Designing a minibinder against a GntR family regulator

The site on this GntR family transcriptional regulator from Intestinibaculum porci mixes hydrophobic side chains with charged ones and with loop backbone. A binder has to cover the greasy surface without leaving the neighbouring polar groups short of partners. Nothing here is measured: every structure and outcome is a computed prediction.

Target sequence: MFQLDPQSKASIYEQVVDYMKKLMIMQVLKADDKLPSVREFSKAIMVNPNTVSKAYKELERQGFTYTISGKGTFVAKREMTRDPKQVETLLTRIYEGYKELRYLGYGQDEALEIMDDFIKRRDAHDSH

Starting binder, a helical protein of 90 residues: MSRAEIGRREAEEFGLGKLSREETIKAFKNFKEFYARTVERAKKKPGWRAIMEFIMNLIYAFLDEYKDEDEEIREMWEELERLEEELKKQ

Here is the predicted structure of the unmutated complex.
């Protein structure tokens, strides 16, 4: 079951992870670019440094970054592959969201249209 | 859309609440430290520029809450505008 109040469910930890990943996926942060230190970033956005530290550790666990002791955290080089099993997992998650829209009373074509519109709005926002 | 409007939207997405006057002043001072350490990198590296602009929008939104009734914060707003203009110079 998807969350009914997404505004109350996203933690600052998750937002930091998602924000940094977005910049890396869009290649605004490029391989071997240095990220702001945990201390610098956490102070600048007025967030607990432990929260940012955990987010940076998660990015490294997922393979998005690497750390050089005494030097900082850097963007990892990523191979752009389309692993069929990963794609299937993502499509399954998307389908569950689609089914929830259907339960809210949207028809099939209607649900697909609002999903398409939502994606287009978010893509336009991110490109500005 | 103004930077303050963008910053309010971004703060909302990030789950960041409203700041008190004192917290707002501290946020601006923290930003100035960050800016001083990073501005030359932000001029050269698009990723750092994006991060700098993200934070700057948040600071604009925080200052905007008080700038019309607080002279000290209005001066900080004006200083932030000068920092933004300096960031745009090559």
């Amino acid at each position: 079951m998807f969350q009914l109040d997404p505004q109350s469910k996203a933690s600052i930890y998750e937002q930091v992870v998602d924000y940094m990943k977005k910049l890396m996926i869009m290649q605004v942060l490029k391989a071997d670019d240095k990220l702001p230190s945990v201390r610098e970033f956490s102070k600048a956005i007025m967030v607990n440094p432990n929260t940012v530290s955990k987010a940076y550790k998660e990015l490294e666990r997922q393979g998005f970054t690497y750390t050089i002791s005494g030097k900082g955290t850097f963007v990892a080089k990523r191979e752009m592959t389309r692993d069929p099993k990963q794609v299937e997992t993502l499509l399954t998650r998307i389908y569950e969201g689609y089914k929830e829209l259907r339960y809210l009373g949207y028809g099939q074509d209607e649900a697909l249209e609002i999903m398409d519109d939502f994606i287009k709005r978010r893509d336009a926002h991110d490109s500005h | 859309m103004s930077r303050a409007e963008i910053g309010r939207r971004e703060a909302e997405e990030f789950g960041l609440g409203k700041l008190s006057r004192e917290e707002t002043i501290k946020a601006f001072k923290n930003f100035k430290e960050f800016y001083a350490r990073t501005v030359e990198r932000a001029k050269k590296k698009p990723g750092w520029r994006a991060i700098m602009e993200f934070i700057m929008n948040l600071i604009y939104a925080f200052l905007d809450e008080y700038k019309d009734e607080d002279e000290e914060i209005r001066e900080m707003w004006e200083e932030l505008e000068r920092l933004e203009e300096e960031l745009k110079k090559q």

Each design makes one or more swaps in the parent sequence, meaning the best binder so far, and is compared with it. Swapped residues always belong to the binder.

1. F54P replaces a phenylalanine in the binder's third helix that rests against target Y19. In this variant, the predicted bond with the target is far weaker than in the parent sequence. No reliable binding arrangement emerges. Proline removes the aromatic ring and cannot donate a helical backbone hydrogen bond, so it probably damages both the contact and the helix.

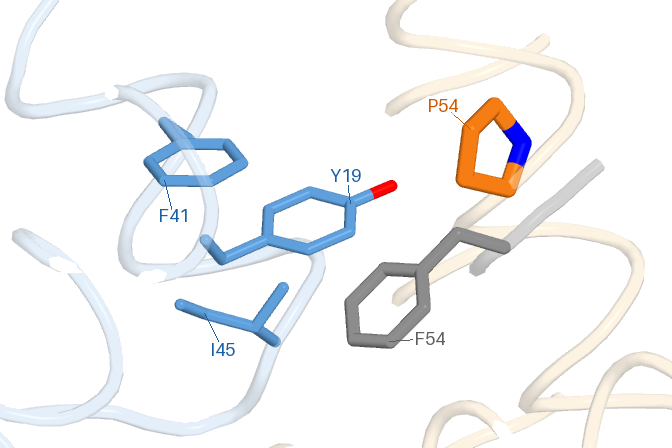
F54P beside target Y19, F41 and I45, with the old side chain in gray, the new one in orange and target residues in blue. Here and below, any dashes link polar atoms that lie close in one sampled model; the description keeps to bonds found in a majority of the models.

2. E53L changes a third-helix glutamate that has no consistent target contact. The variant shows much poorer predicted binding, and its placement on the target is uncertain. No lost contact explains this; trading a charge for a greasy side chain may disturb the binder itself.

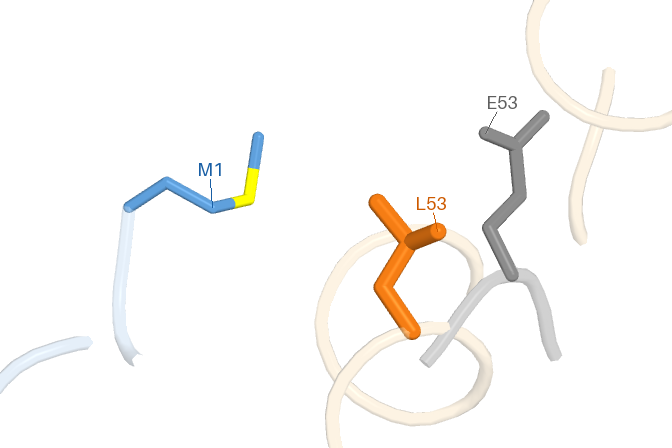
E53L near target M1.

3. F14V, F34M and K45Y come together. Binder F14, in the first helix, lies against target Q15, V16 and Y19; F34, in the second, covers target E40 and A44; and loop residue K45 forms a salt bridge with target D33. One would expect this variant to bind far more weakly than the parent sequence. It has no dependable pose. Losing both rings and a charge pair is a plausible cause, but the blame cannot be divided.

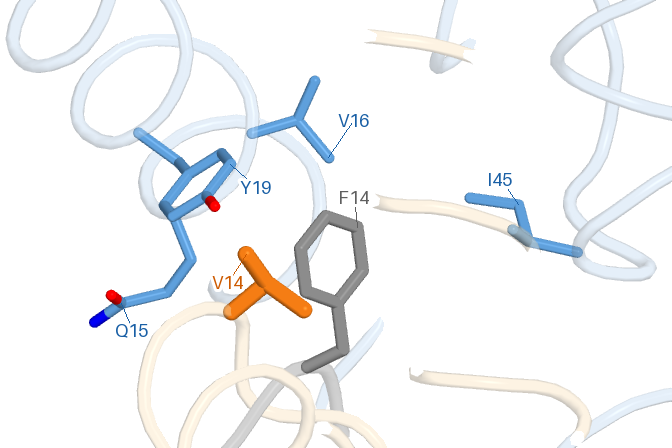
F14V with target Q15, V16, Y19 and I45.

4. This design combines E13H, E33L, G47N and F54N. Binder E13 and G47 make backbone hydrogen bonds with target Q15 and V28 respectively, E33 pairs with target K43, and F54 touches target Y19. The modelled bond with the target is far weaker, with no trustworthy placement. Asparagine may crowd the close approach that glycine allows, or poorly replace the ring at 54, though neither swap is isolated.

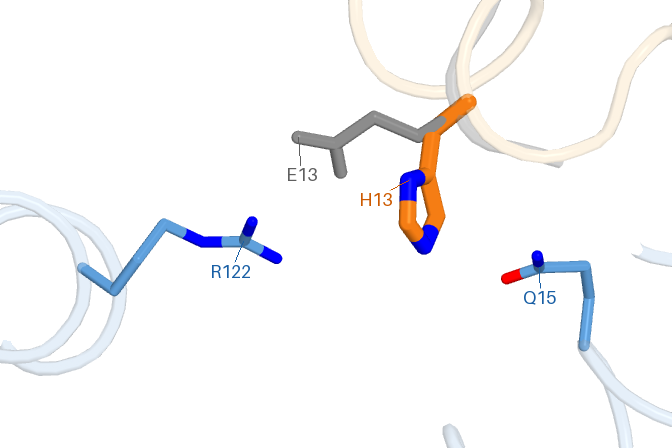
E13H with target Q15 and R122, the variant laid onto the earlier design's pose.

5. E12D shortens a first-helix glutamate that has no regular partner on the target. The variant shows better predicted binding and becomes the parent sequence. D12 gains a backbone hydrogen bond with target K9. The shorter side chain keeps the charge and may let this end of the helix settle closer to the target loop.

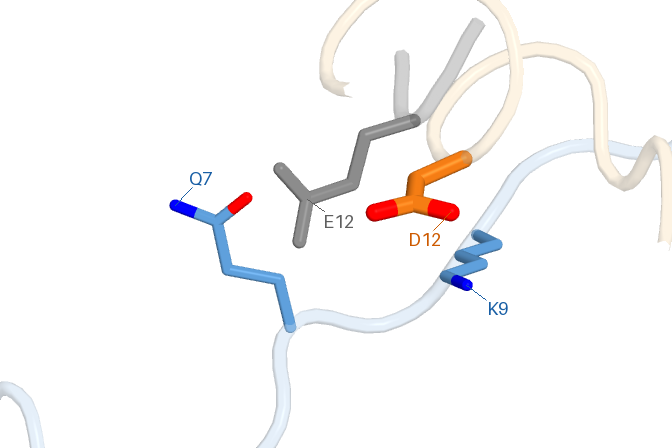
E12D near target Q7 and K9.

6. I55V trims a third-helix isoleucine that sits against target F41, A44 and I45. One would expect this variant to bind about as tightly as the parent sequence, which stays in place. V55 retains only the A44 contact. Valine is still branched and hydrophobic, and the extra reach of isoleucine apparently adds little.

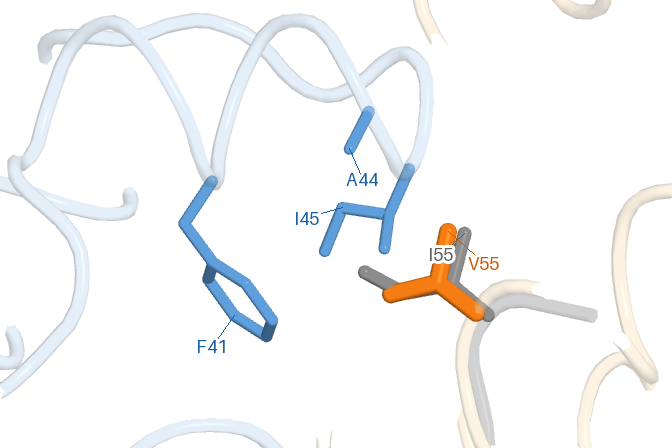
I55V with target F41, A44 and I45.

7. R37G, I55V and F62R are combined. Binder R37, in the second helix, forms a salt bridge with target E40; I55 touches target F41, A44 and I45; and F62, in the third helix, has no stable contact. The predicted bond with the target is stronger, and all three swaps carry forward. G37 has no partner, V55 keeps A44, and R62 grazes target I45. Since I55V alone is about neutral, the gain probably involves R37G, F62R or the combination, though the contacts do not show how.

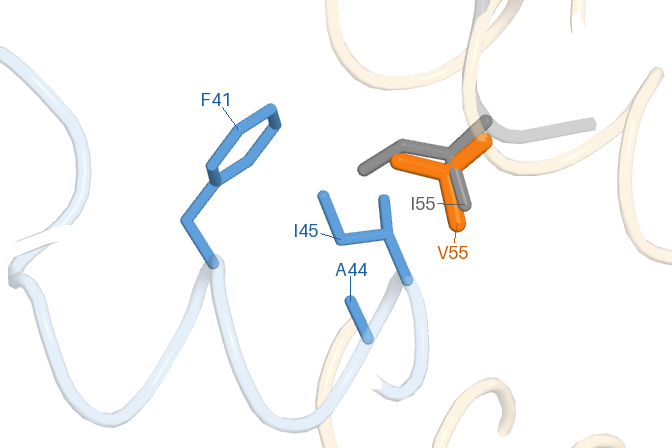
I55V, as part of this combination, with target F41, A44 and I45.

8. R9N, F14Y, G15M and L16F alter the first helix and the following loop. Binder R9 has no steady contact, F14 lies on target Q15, V16 and Y19, G15 brushes target I12, and L16 rests on I12. The variant shows poorer predicted binding. The pose shifts: M15 reaches target I12 and V47, and F16 reaches L4, I12 and Q15, while N9 and Y14 hold nothing. Elsewhere, binder D12 gains a hydrogen bond to target T51, but E13 loses its bond to Q15. The added bulk may displace the binder, costing more than the new contacts return.

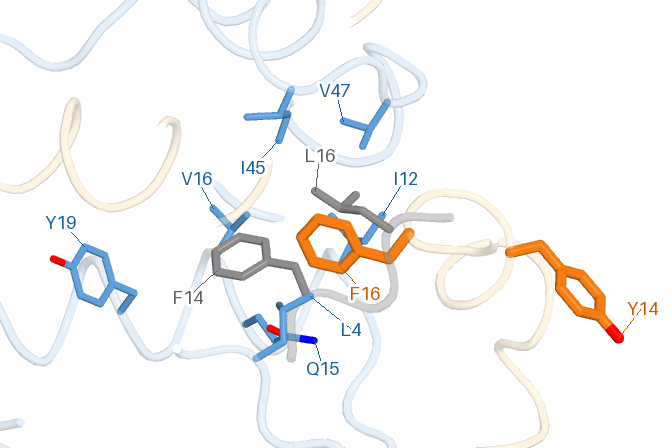
L16F and F14Y with target L4, I12, Q15, V16, Y19, I45 and V47.

9. F14M alone replaces the ring that spans target Q15, V16 and Y19. One would expect the variant to bind far more weakly than the parent sequence. M14 still touches Q15 and V16 but loses Y19. Hydrophobicity alone seems insufficient: a flexible chain probably cannot fill this spot as the flat phenyl ring does.

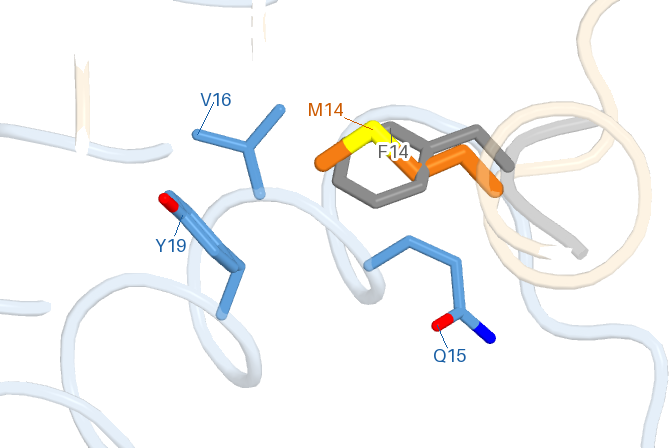
F14M with target Q15, V16 and Y19.

10. I6R puts a charge in the first helix, where isoleucine makes no lasting target contact. The computed bond with the target is far weaker than in the parent sequence. R6 finds no steady partner either, so the contacts leave the loss unexplained.

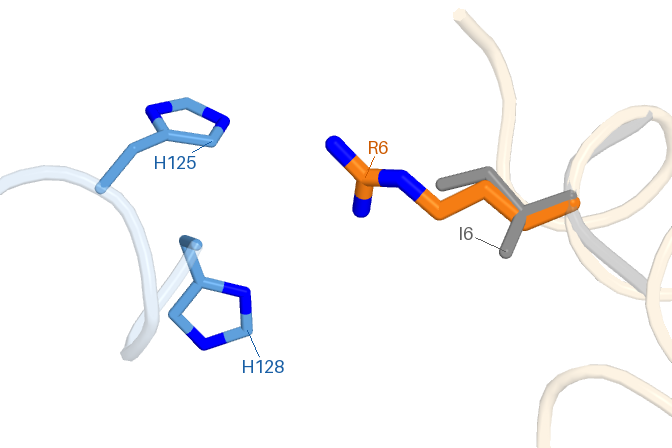
I6R near target H125 and H128, the old binder laid onto the new pose.

11. E13L, N30E and I51P each change a different helix. Binder E13 has its backbone bond with target Q15, N30 touches target K43 and hydrogen-bonds to its backbone, and I51 nestles among target M20, L23, L29, P36 and F41. The variant shows much poorer predicted binding. It docks differently, with L13 on target M1, P36, E40, F41 and A44, P51 on Y19 and K22, and E30 unpartnered. Proline could disrupt the helix and its hydrophobic anchor, but the other swaps may contribute.

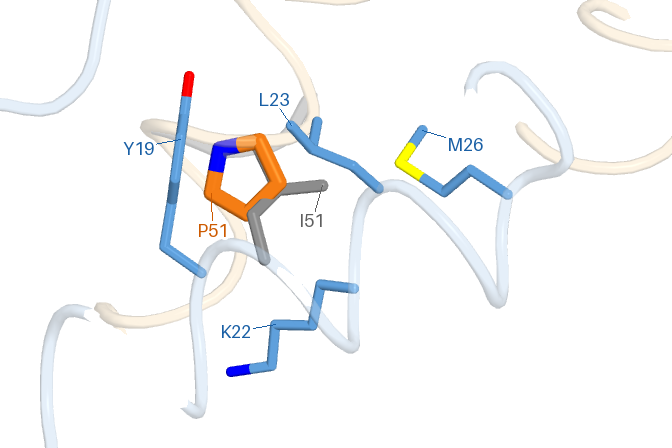
I51P with target Y19, K22, L23 and M26, the old binder laid onto the new pose.

12. N30E alone changes the second-helix asparagine that bonds to the backbone of target K43. One would expect this variant to bind far more weakly than the parent sequence. E30 still lies against K43, but the hydrogen bond disappears, as does the salt bridge from binder E33 to K43. An acid beside a lysine looks attractive, yet glutamate cannot donate a hydrogen bond to a backbone carbonyl as asparagine can, which may explain the loss.

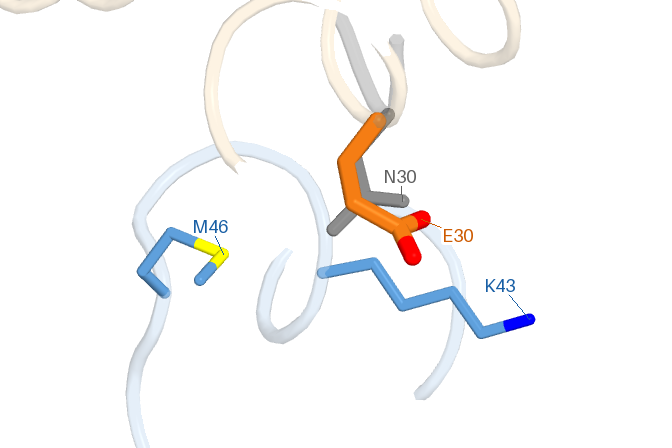
N30E with target K43 and M46.

13. E33R reverses the charge of the second-helix residue paired with target K43. The predicted bond with the target is about as strong as in the parent sequence, which is retained. R33 has no consistent contact. The salt bridge thus seems dispensable, suggesting that the lost hydrogen bond matters more in design 12.

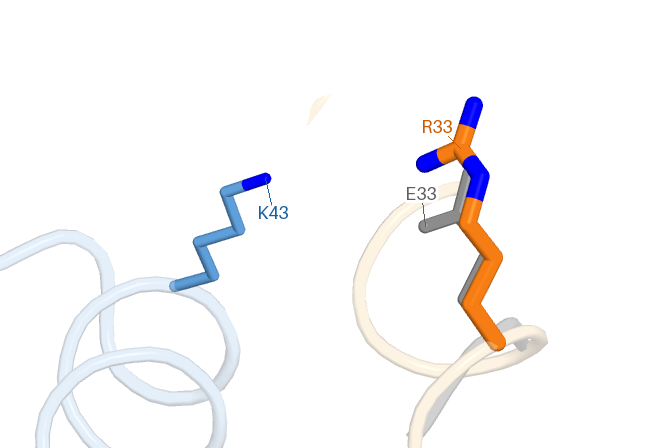
E33R beside target K43.

14. This design carries E10Q, N30E, V55E and K88L. Binder E10 and K88, in the first and fourth helices, lack steady contacts; N30 bonds to target K43, and V55 touches target A44. The variant shows poorer predicted binding. In a different pose, Q10 meets target M26, and E55 hydrogen-bonds to Y19 and the backbone of M1 and F2, while E30 and L88 are unpartnered. A charge at 55 may be unwelcome on the original hydrophobic patch, though N30E is already harmful alone.

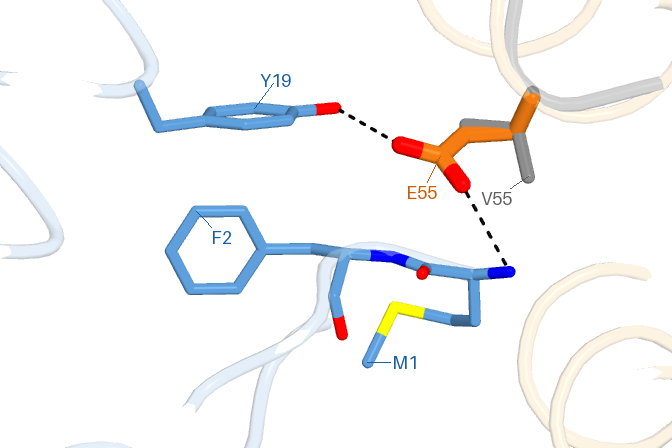
V55E with target M1, F2 and Y19, the old binder laid onto the new pose.

15. E13R, F14L, R41E and W48T come together. Binder E13 bonds to target Q15, F14 covers target Q15, V16 and Y19, and R41 skims target E40. W48, in the third helix, lies on target L35 and P36 and hydrogen-bonds to the K34 backbone. One would expect far weaker binding than with the parent sequence. No convincing pose is found. Removing both aromatic side chains and placing an acid near target E40 could each contribute.

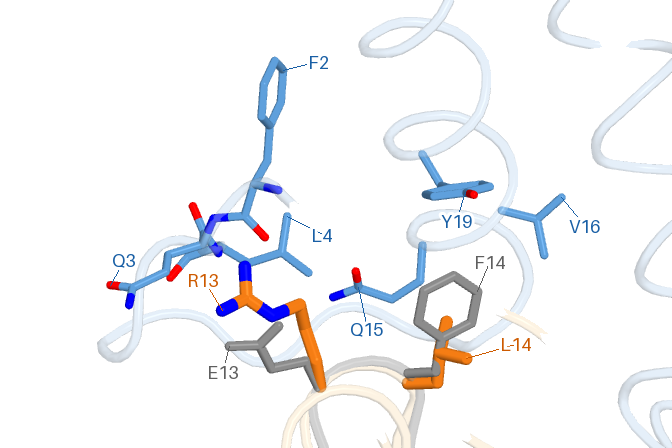
F14L and E13R with target F2, Q3, L4, Q15, V16 and Y19, the variant laid onto the earlier design's pose.

16. W48V alone replaces the tryptophan on the target's K34 to P36 loop. The modelled bond with the target is weaker than in the parent sequence. V48 only brushes target L29 and K34. Binder F34 now touches target P36 and binder R41 bonds to the target K34 backbone, but they apparently cannot make up for an indole that offers both a broad surface and a hydrogen-bond donor.

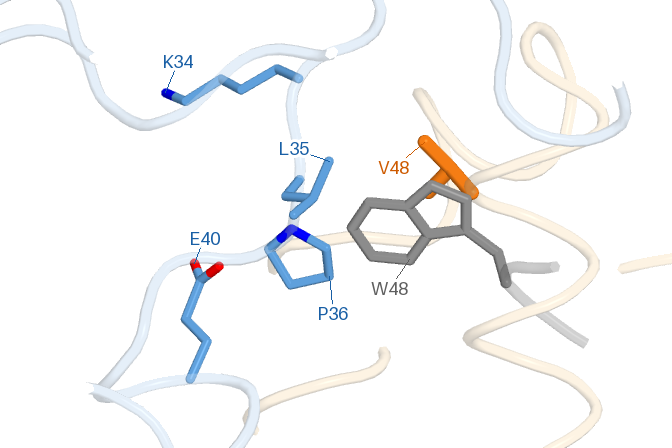
W48V with target K34, L35, P36 and E40.

17. E13H, K26I, K45H and W48A are combined. Binder E13 bonds to target Q15, K26 leans on target M46, K45 pairs with target D33, and W48 holds the K34 to P36 loop. The variant shows much poorer predicted binding and no credible placement. Losing the indole probably contributes, as in design 16, and mostly neutral histidine is a doubtful partner for D33.

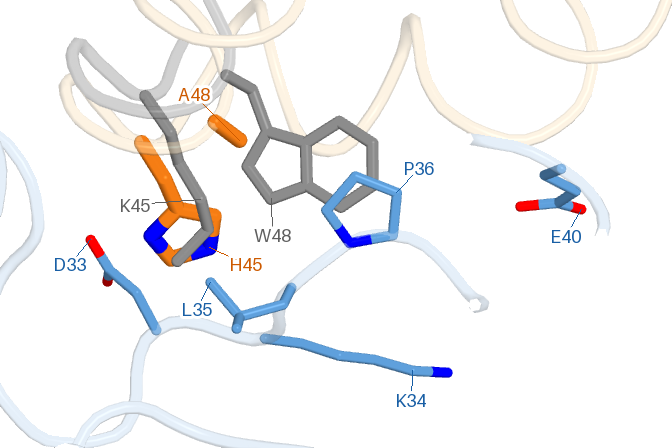
W48A and K45H with target D33, K34, L35, P36 and E40.

18. G15W, N30Y and P46Y each introduce an aromatic ring. Binder G15 and P46 only graze target I12 and V28 respectively, while N30 bonds to the target K43 backbone. One would expect this variant to bind far more weakly than the parent sequence. W15 reaches target K9, Y30 touches K43 and M46, and Y46 covers V28. However, the hydrogen bond at 30 is gone, binder K26 leaves target M46, and binder I51 leaves target M20. The rings may prop the interface apart.

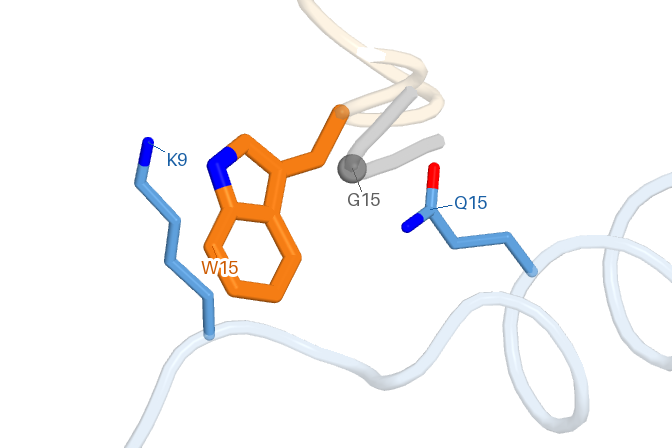
G15W with target K9 and Q15.

19. I6R and A11I change the first helix, and M52L and I59T the third. Of the old residues, only I59 reaches the target, lightly touching A44. The predicted bond with the target is stronger, and all four swaps are kept. None of the new residues makes a steady contact, but binder R62 now hydrogen-bonds to the target I45 backbone and lies against M46. Altered packing within the binder may seat the third helix better. No single swap can be credited, and I6R, so costly alone, appears to depend on its surroundings.

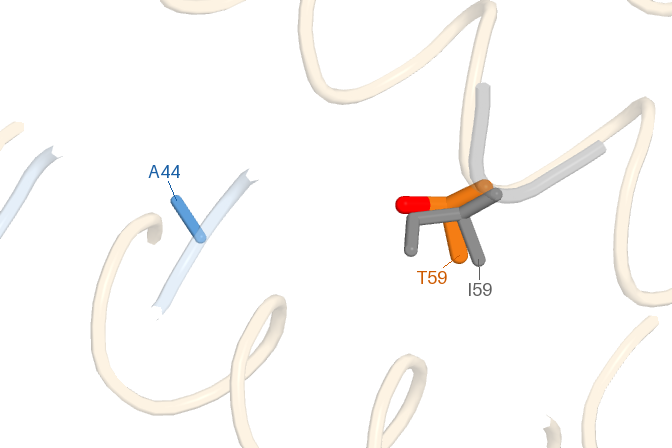
I59T near target A44.

Design 19 is the best overall, with a confidently modelled interface and far better predicted binding than the start. It carries I6R, A11I, E12D, R37G, M52L, I55V, I59T and F62R.

Final binder: MSRAERGRREIDEFGLGKLSREETIKAFKNFKEFYAGTVERAKKKPGWRAILEFVMNLTYARLDEYKDEDEEIREMWEELERLEEELKKQ

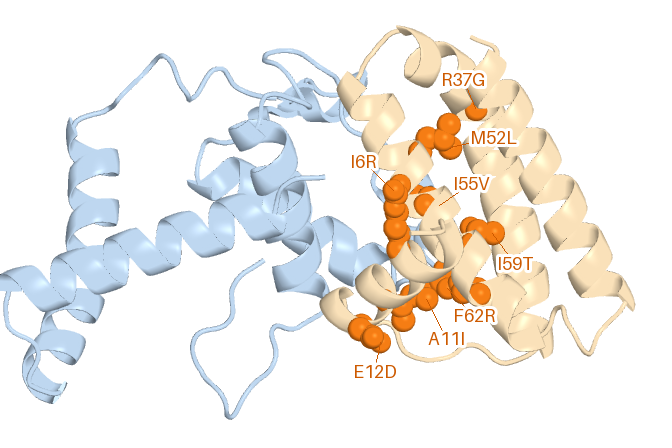
The final complex, with the target in pale blue, the binder in pale orange and side chains that differ from the start as orange spheres.

The predictions favor a hydrophobic centre on the binder's third helix: I51 among target M20, L23, L29, P36 and F41, F54 against Y19 and F41, valine or isoleucine at 55 against A44, and L58 against I45. Around it, single swaps most clearly support phenylalanine at binder position 14 for target Y19, asparagine at 30 for the K43 backbone, and tryptophan at 48 for the K34 to P36 loop. They also favor aspartate over glutamate at 12.

Hydrogen bonds to the target's backbone recur, including those from binder G47 to V28 and R62 to I45, although neither is tested alone. Salt bridges seem more negotiable: the one at binder 33 can go, R41 pairs with target E40 in the final design in place of R37, and the link from K45 to target D33 is never changed by itself.

The predictions argue against proline within the third helix, against shrinking binder F14 or W48, and against an acid at 30. More tentatively, they disfavor a charge at 55 and bulky residues around binder positions 15 and 16. Even positions without target contacts, such as 6 and 53, need checking in the context of the whole sequence.